Reshaping a minibinder against a DUF5666 domain-containing protein

The surface that this binder covered on its target, a DUF5666 domain-containing protein, was made of strands and neighbouring loops. It presented a mixture of acidic side chains, lysines and exposed nonpolar groups. The binder, a 90-residue minibinder, met it with two helices. All structures and binding effects described here were computed, and none was measured.

Target sequence: MTRYFTAALILLLMSCSGNSTETKDKDKYQKSQESMEEVEQKNPQRFLSAKIDTKKNLLGQTVVKGTITSTAKIVSFKDVSITLRFFSKTGALLEEDQDTVFETVSPGSSVKFKTKYFAPKDSDSVSVTVTGAKL

Starting binder sequence: DRRLRLRRRIELEIRMRERRMMRRMIIMKMRFERFIARLRRMAGRTRNGRMGMRLMMMIEMYSRMFRKKMRDMEQRNREFEYEQRRIIER

The two are predicted to dock like this:
Amino acid sequence: MTRYFTAALILLLMSCSGNSTETKDKDKYQKSQESMEEVEQKNPQRFLSAKIDTKKNLLGQTVVKGTITSTAKIVSFKDVSITLRFFSKTGALLEEDQDTVFETVSPGSSVKFKTKYFAPKDSDSVSVTVTGAKL
Amino acid sequence: DRRLRLRRRIELEIRMRERRMMRRMIIMKMRFERFIARLRRMAGRTRNGRMGMRLMMMIEMYSRMFRKKMRDMEQRNREFEYEQRRIIER
């Protein structure tokens, strides 16, 4: 009567051991991926960059055409926050202001954007940096 | 098809909104330039150096406010277009 109890107990231990090992490997992989996801969520500006080109239109607006590129592996970013800096011909900073690019940037992807500004008087050039994004 | 009619309606609304915004911006720019020109003439007429400096600071302040207002209009329009495009892509 007690012999099949022993066999059943051994099978249960083998099942638990196998599942425990598989669970540990999955948990370690998931924890690593969650840690990267957290870094991406908390520091979007580290994974986003912008390249721009500019011209003037007939209204005298500075037209900024650009591409935002994400190097993130997991997180998509949206509503990308940028800072614009307008410089004089001599390189003096004339104005700094914030804007939002309403696009979603998938991991490893790029998006184009175009926006128009009335630049401050005597502005010669403009630069753009990414300062943040939403999830 | 329902999706095609929705897409055409959304694209039309985006274009019409852009045209309305552009017309408004042109009018606002013209009015602002007239206002700034008046302030510059006042600054040139004053003999008081402190008052002249204050007028030039006001000119800079209003110019910055104008540029921000224009940027906010462009931003709201871009946000609208993005939200509408999400509907089309569904």

In the starting model, the binder's first helix touched target L59, K116 and F118. The second helix supplied most of the interface, running from target E95 and F118, past D97, K116 and D99, to the loop bearing F102. Each variant was made from the best design so far and compared with it.

The E79T variant showed poorer predicted binding. In the binder's second helix, E79 had rested against target F102, whereas the shorter threonine only grazed the ring. Binder Q75 also left F102 and hydrogen-bonded to target D99, while binder Y82 lost its contacts with target E103 and T104. The replacement seemed to loosen the fit along this whole loop, and E79 was kept.

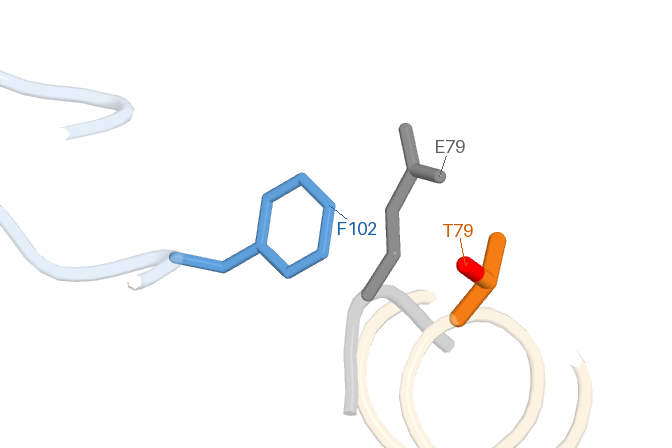
The E79T replacement beside target F102, with the old side chain in gray, the new one in orange and the target in blue. Here and below, any dashes link polar atoms that lie close in one sampled model; the description keeps to bonds found in a majority of the models.

With R40Q, affinity for the target was expected to stay about where it was. R40, in the binder's first helix, had placed a positive charge near that of target K121, and glutamine made no lasting contact. Elsewhere, binder R78 lost its hydrogen bond to target T115. Removing a repulsion can help, but this one may have been mild because water screens exposed charges. The replacement was not adopted.

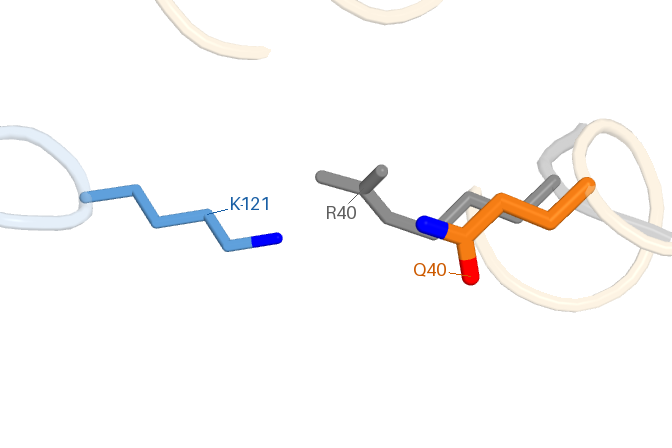
The R40Q replacement, shown with target K121.

In the R40Y variant, the binder's modelled hold on the target was essentially unchanged. Tyrosine also removed the like charge, but merely brushed target K121, and the salt bridge from binder R64 to target E95 disappeared. Two quite different neutral side chains had now made little difference, suggesting that position 40 contributed little. The starting design remained the best so far.

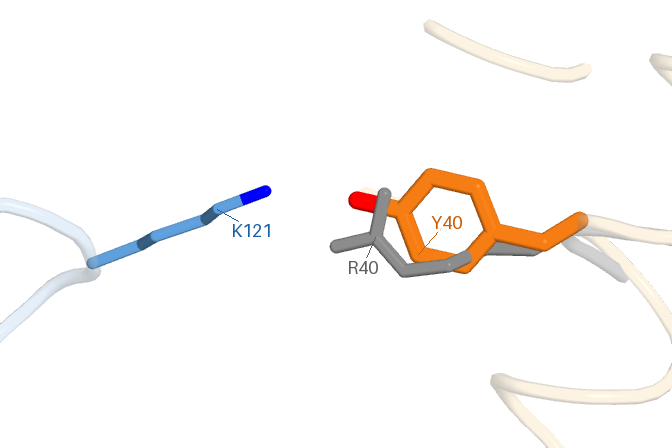
The R40Y replacement, shown with target K121.

The binder with E74Y was predicted to underperform the best design so far by a wide margin. E74, in the middle of the second helix's binding face, had lain against target K116 and formed a salt bridge with it. With tyrosine there, the binder could not be placed reliably on the target. A bulky ring may have been a poor fit for a site that had held a smaller polar group, and it was rejected.

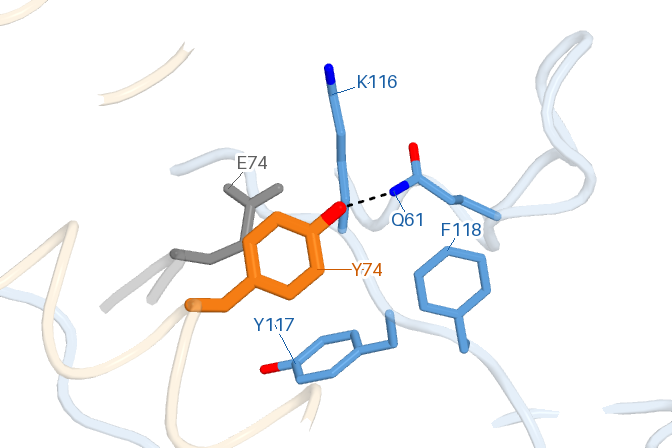
The E74Y replacement among target Q61, K116, Y117 and F118.

Following E74R, the target was expected to be bound far worse than by the best design so far. The salt bridge to target K116 gave way to an uncertain binding arrangement, so no new contacts could be trusted. A long, positive arginine beside that lysine would plausibly bring both crowding and repulsion. E74 stayed.

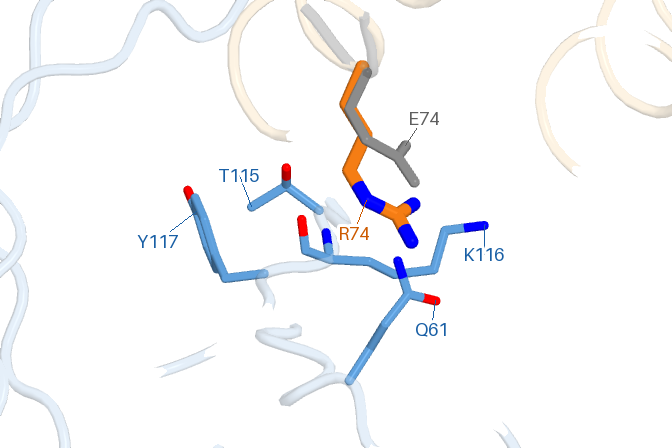
The E74R variant laid onto the earlier design's pose, near target Q61, T115, K116 and Y117.

The computed effect of E74K+R78K on binding, judged against the best design so far, was a large reduction. Binder E74 had paired with target K116, while R78, one helical turn away, had formed a salt bridge with target D99 and hydrogen-bonded to T115. No dependable complex emerged. Lysine might have repelled K116 from position 74 or failed to reproduce arginine's contacts at 78, but the two effects could not be separated. Both replacements were dropped.

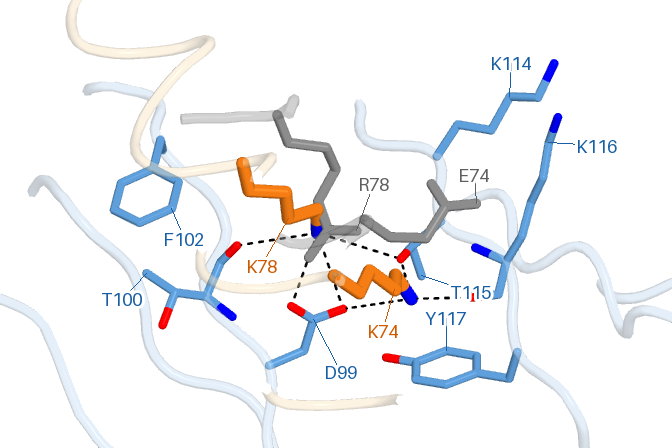
The E74K+R78K replacements, with target residues including D99, T115 and K116.

The Q75K variant showed better predicted binding. At this second-helix position, glutamine and lysine both leaned against target F102, so that contact alone did not explain the gain. Lysine can lay its hydrocarbon stem along an aromatic ring, and its positive tip may have suited the nearby acidic target D99. Q75K was carried forward.

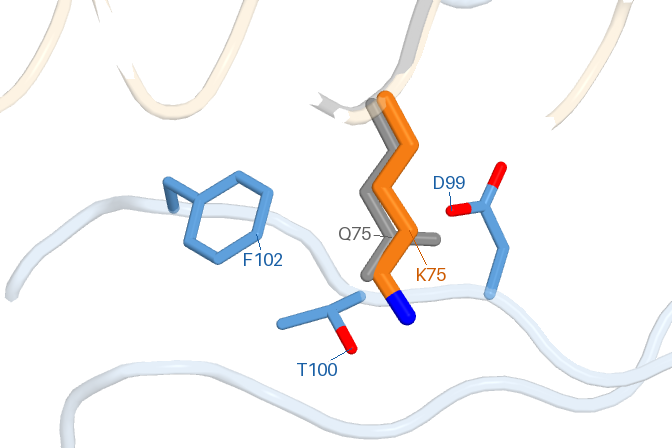
The Q75K replacement beside target D99, T100 and F102.

With R67I, affinity for the target was predicted to decrease. Binder R67, in the second helix, had formed a salt bridge with target E95 and lain against F118 and P120, but isoleucine kept no stable contact. The binder shifted, bringing its M25 and R71 onto F118 while its K29 left that ring and R71 no longer nestled against target D97. A short nonpolar side chain apparently could not replace arginine's reach and charge, and R67 was retained.

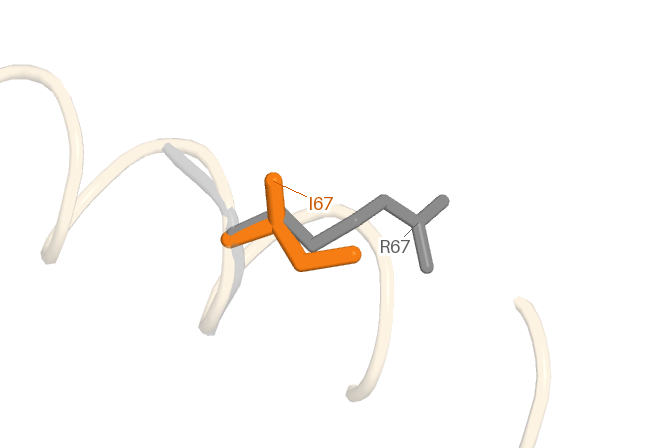
The R67I replacement, with the old binder laid onto the new pose and no target residue near enough to draw.

In the F66I variant, the binder's computed hold on the target was much weaker. In the best design so far, second-helix F66 sat against target F118, one aromatic ring meeting another. Isoleucine had no persistent contact with the target. It is hydrophobic too, but shorter and branched near the backbone, so it probably could not span the gap. F66 stayed.

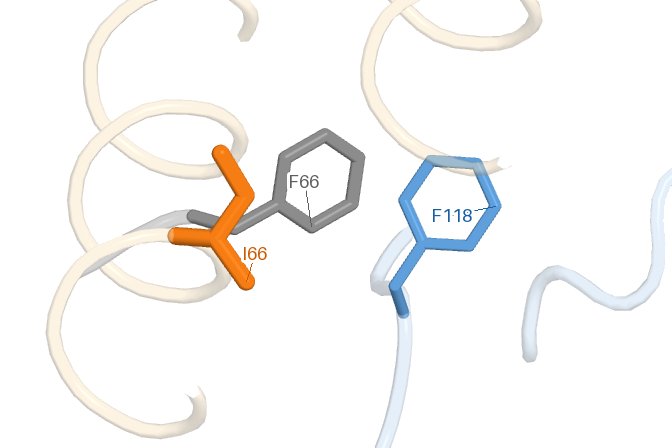
The F66I replacement, shown with target F118.

The binder with K75D fell far short of the best design so far in predicted binding. K75 had rested on target F102, whereas the aspartate variant had no trustworthy placement. Aspartate offers little hydrocarbon to a ring and would bring negative charge near target D99. Either feature could explain why it fared so differently from lysine, which was kept.

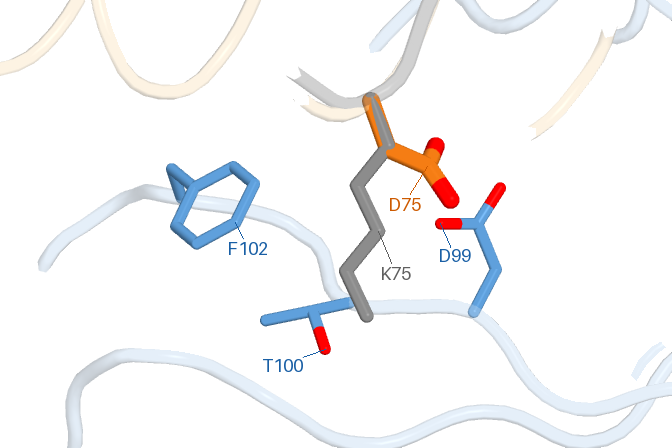
The K75D variant laid onto the earlier design's pose, near target D99, T100 and F102.

Following F66M, the target was predicted to be bound much worse than by the best design so far. Methionine, although flexible and longer than isoleucine, also failed to maintain the contact with target F118. Binder M25 picked up a contact with that ring, without making good the loss. The two replacements at position 66 pointed to a need for phenylalanine's broad, flat shape, and F66 was again retained.

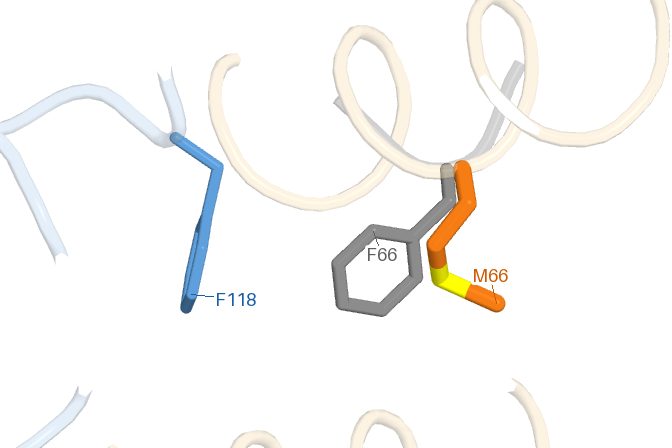
The F66M replacement, shown with target F118.

The modelled effect of E74S+E79G on binding was a steep reduction. In the best design so far, binder E74 hydrogen-bonded to target Q61 and lay against K116, while binder E79 touched target F102. The variant's position on the target was unresolved. Serine may have been too short, and glycine both removes a side chain and tends to destabilize helices, but neither could be singled out. The pair was discarded.

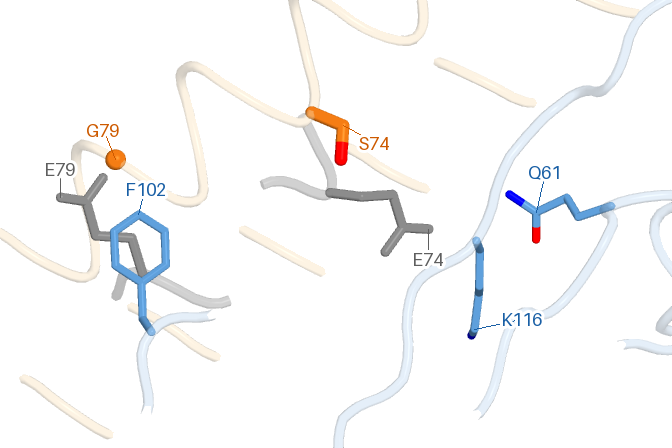
The E74S+E79G replacements, shown with target Q61, F102 and K116.

The K29V variant showed poorer binding in the prediction. K29, in the binder's first helix, had touched target F118, and valine still did, leaving the loss without a clear explanation. The long stem of lysine may have fitted the ring better, or valine's lower preference for helices may have mattered. K29 was kept.

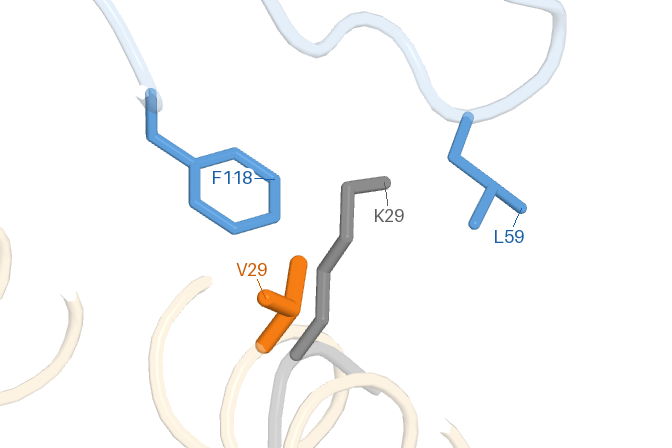
The K29V replacement beside target L59 and F118.

With R71K+K75A, affinity for the target was expected to decrease sharply. Binder R71, in the second helix, had formed salt bridges with target E95 and D97 and pressed against Y117, while binder K75 covered target F102. The altered binder had no reliable docking arrangement. Alanine would give up the lysine that had helped at position 75, but this variant alone could not apportion the loss. Neither replacement was carried forward from it.

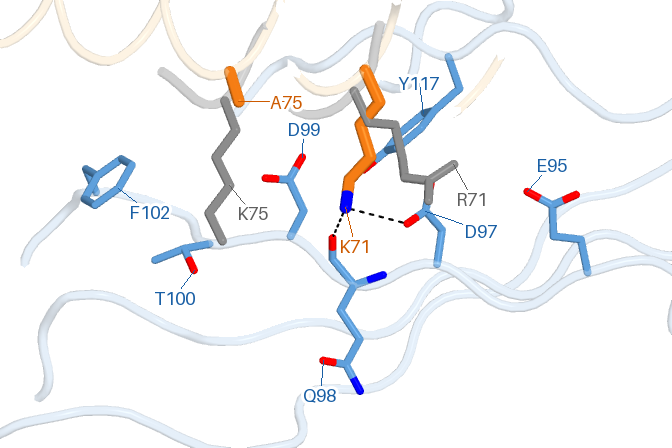
The R71K+K75A replacements, with target residues including E95, D97, F102 and Y117.

In the Y82L variant, the binder's predicted hold on the target was far weaker. Y82, toward the end of the second helix, had contacted target F102 and E103 and hydrogen-bonded to T104. Leucine kept only the contact with F102. At target F118, binder M25 gained a contact and binder R67 lost one. The smaller side chain probably covered too little of the F102 loop, and Y82 stayed.

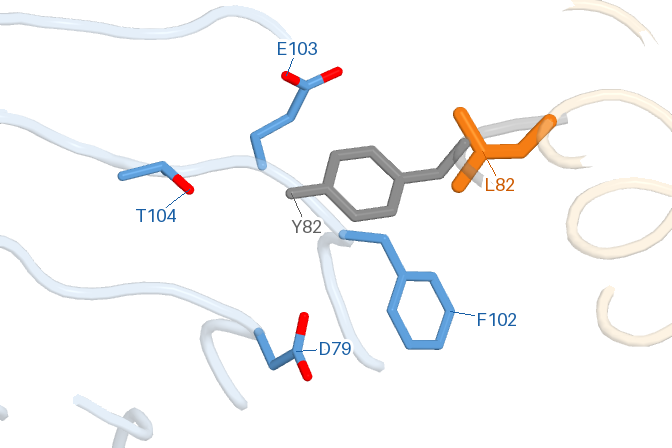
The Y82L replacement among target D79, F102, E103 and T104.

The binder with I26A+E74N was predicted to outbind the best design so far. In the first helix, I26 had rested on target L59, which alanine only skimmed. In the second, E74 had hydrogen-bonded to target Q61 and lain against K116, whereas N74 hydrogen-bonded to the backbone of K116. A compact amide is well suited to meeting a strand's backbone, which offered a plausible explanation, although neither replacement was tested alone. Position 74 evidently did not require a negative charge in this setting. Both replacements were carried forward alongside Q75K.

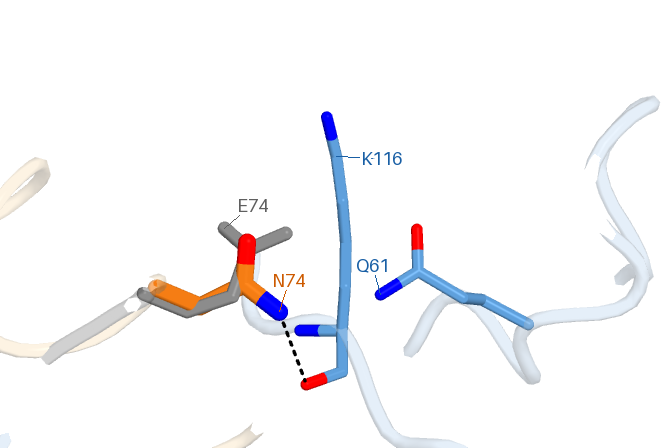
The E74N replacement beside target Q61 and K116.

Following R15E, the target was expected to be bound worse than by the best design so far. Neither side chain at this first-helix position made a sustained contact with the target, and the only other change was a new hydrogen bond from binder R78 to target T115. The contacts did not account for the loss. An effect on the binder's overall charge or its own fold was possible, and R15 was kept.

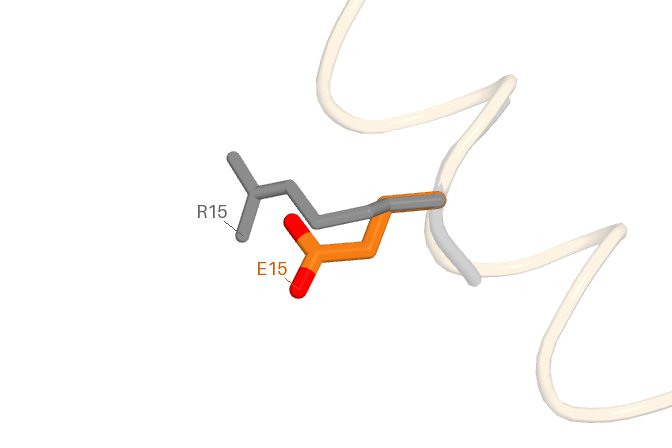
The R15E replacement, with no target residue near enough to draw.

The predicted effect of R78E on binding, judged against the best design so far, was a large reduction. Binder R78 had formed a salt bridge with target D99, hydrogen-bonded to the backbone of T100 and lain against T115. With glutamate, the complex could not be modelled with confidence. The reversed charge would probably repel D99, and glutamate could not donate arginine's hydrogen bond. R78 was retained.

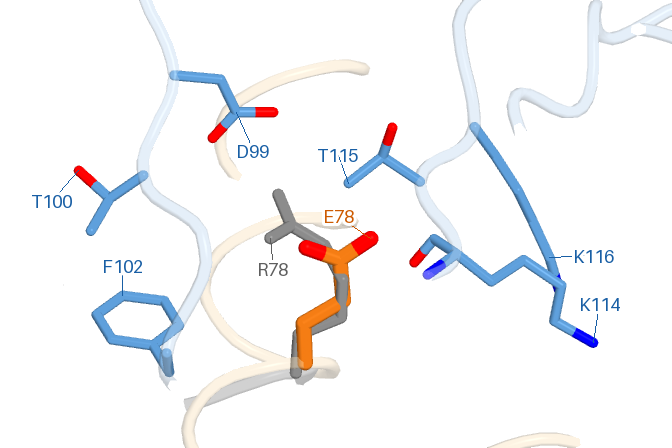
The R78E variant laid onto the earlier design's pose, with target residues including D99, T100 and T115.

The R71K variant showed better computed binding. Lysine preserved arginine's salt bridge with target D97 and its close fit against D97 and Y117, and added a hydrogen bond to the backbone of target Q98. Binder R67 also gained a contact with target A119. The smaller charged tip may have settled more neatly against the strand, and R71K was adopted. This result cast suspicion on K75A in the earlier R71K+K75A pair, although the surrounding design had since changed.

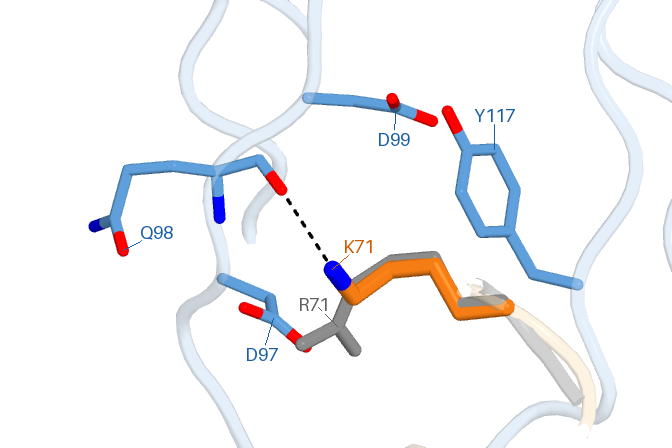
The R71K replacement among target D97, Q98, D99 and Y117.

The best design overall carried I26A+R71K+E74N+Q75K. Its predicted binding was far better than that of the starting design, and its interface was modelled with confidence.

Final binder sequence: DRRLRLRRRIELEIRMRERRMMRRMAIMKMRFERFIARLRRMAGRTRNGRMGMRLMMMIEMYSRMFRKKMKDMNKRNREFEYEQRRIIER

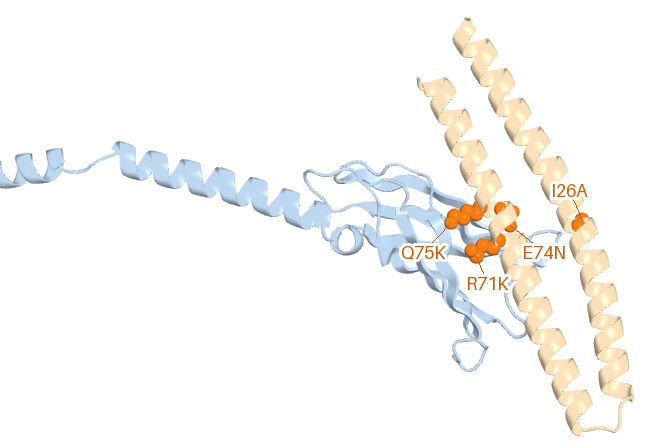
The whole final complex, with the target in pale blue, the binder in pale orange and the side chains that differ from the start as orange spheres.

For this target, the predictions favored a helix presenting a row of long, positive side chains to the acidic strand surface. Binder R67 paired with target E95, K71 with D97, and R78 with D99, with K71 and R78 also reaching the target's backbone. Within that row, the favored residue at binder position 74 was a compact asparagine bonded to the backbone of target K116, with the caveat that it arrived together with alanine at position 26.

The predictions also favored keeping the target's exposed rings well covered. Target F118 was met by the binder's aromatic F66 and the long side chains of K29, R67 and M70. Target F102 was met by binder K75, E79 and the aromatic Y82. Binder E18, paired with target K116, and M22, against target L59, completed the interface, although they, like M70, were never varied.

The replacements to avoid, according to the models, were bulky or positive residues at binder position 74, acidic ones at 75, 78 and even the noncontacting 15, aliphatic substitutes for the rings at 66 and 82, and shorter, branched side chains at 29, 67 and 79. Removing the like charge at position 40 offered no clear benefit. Overall, the predictions favored modest changes in the length and charge of polar side chains along the second helix, with the aromatic contacts left intact.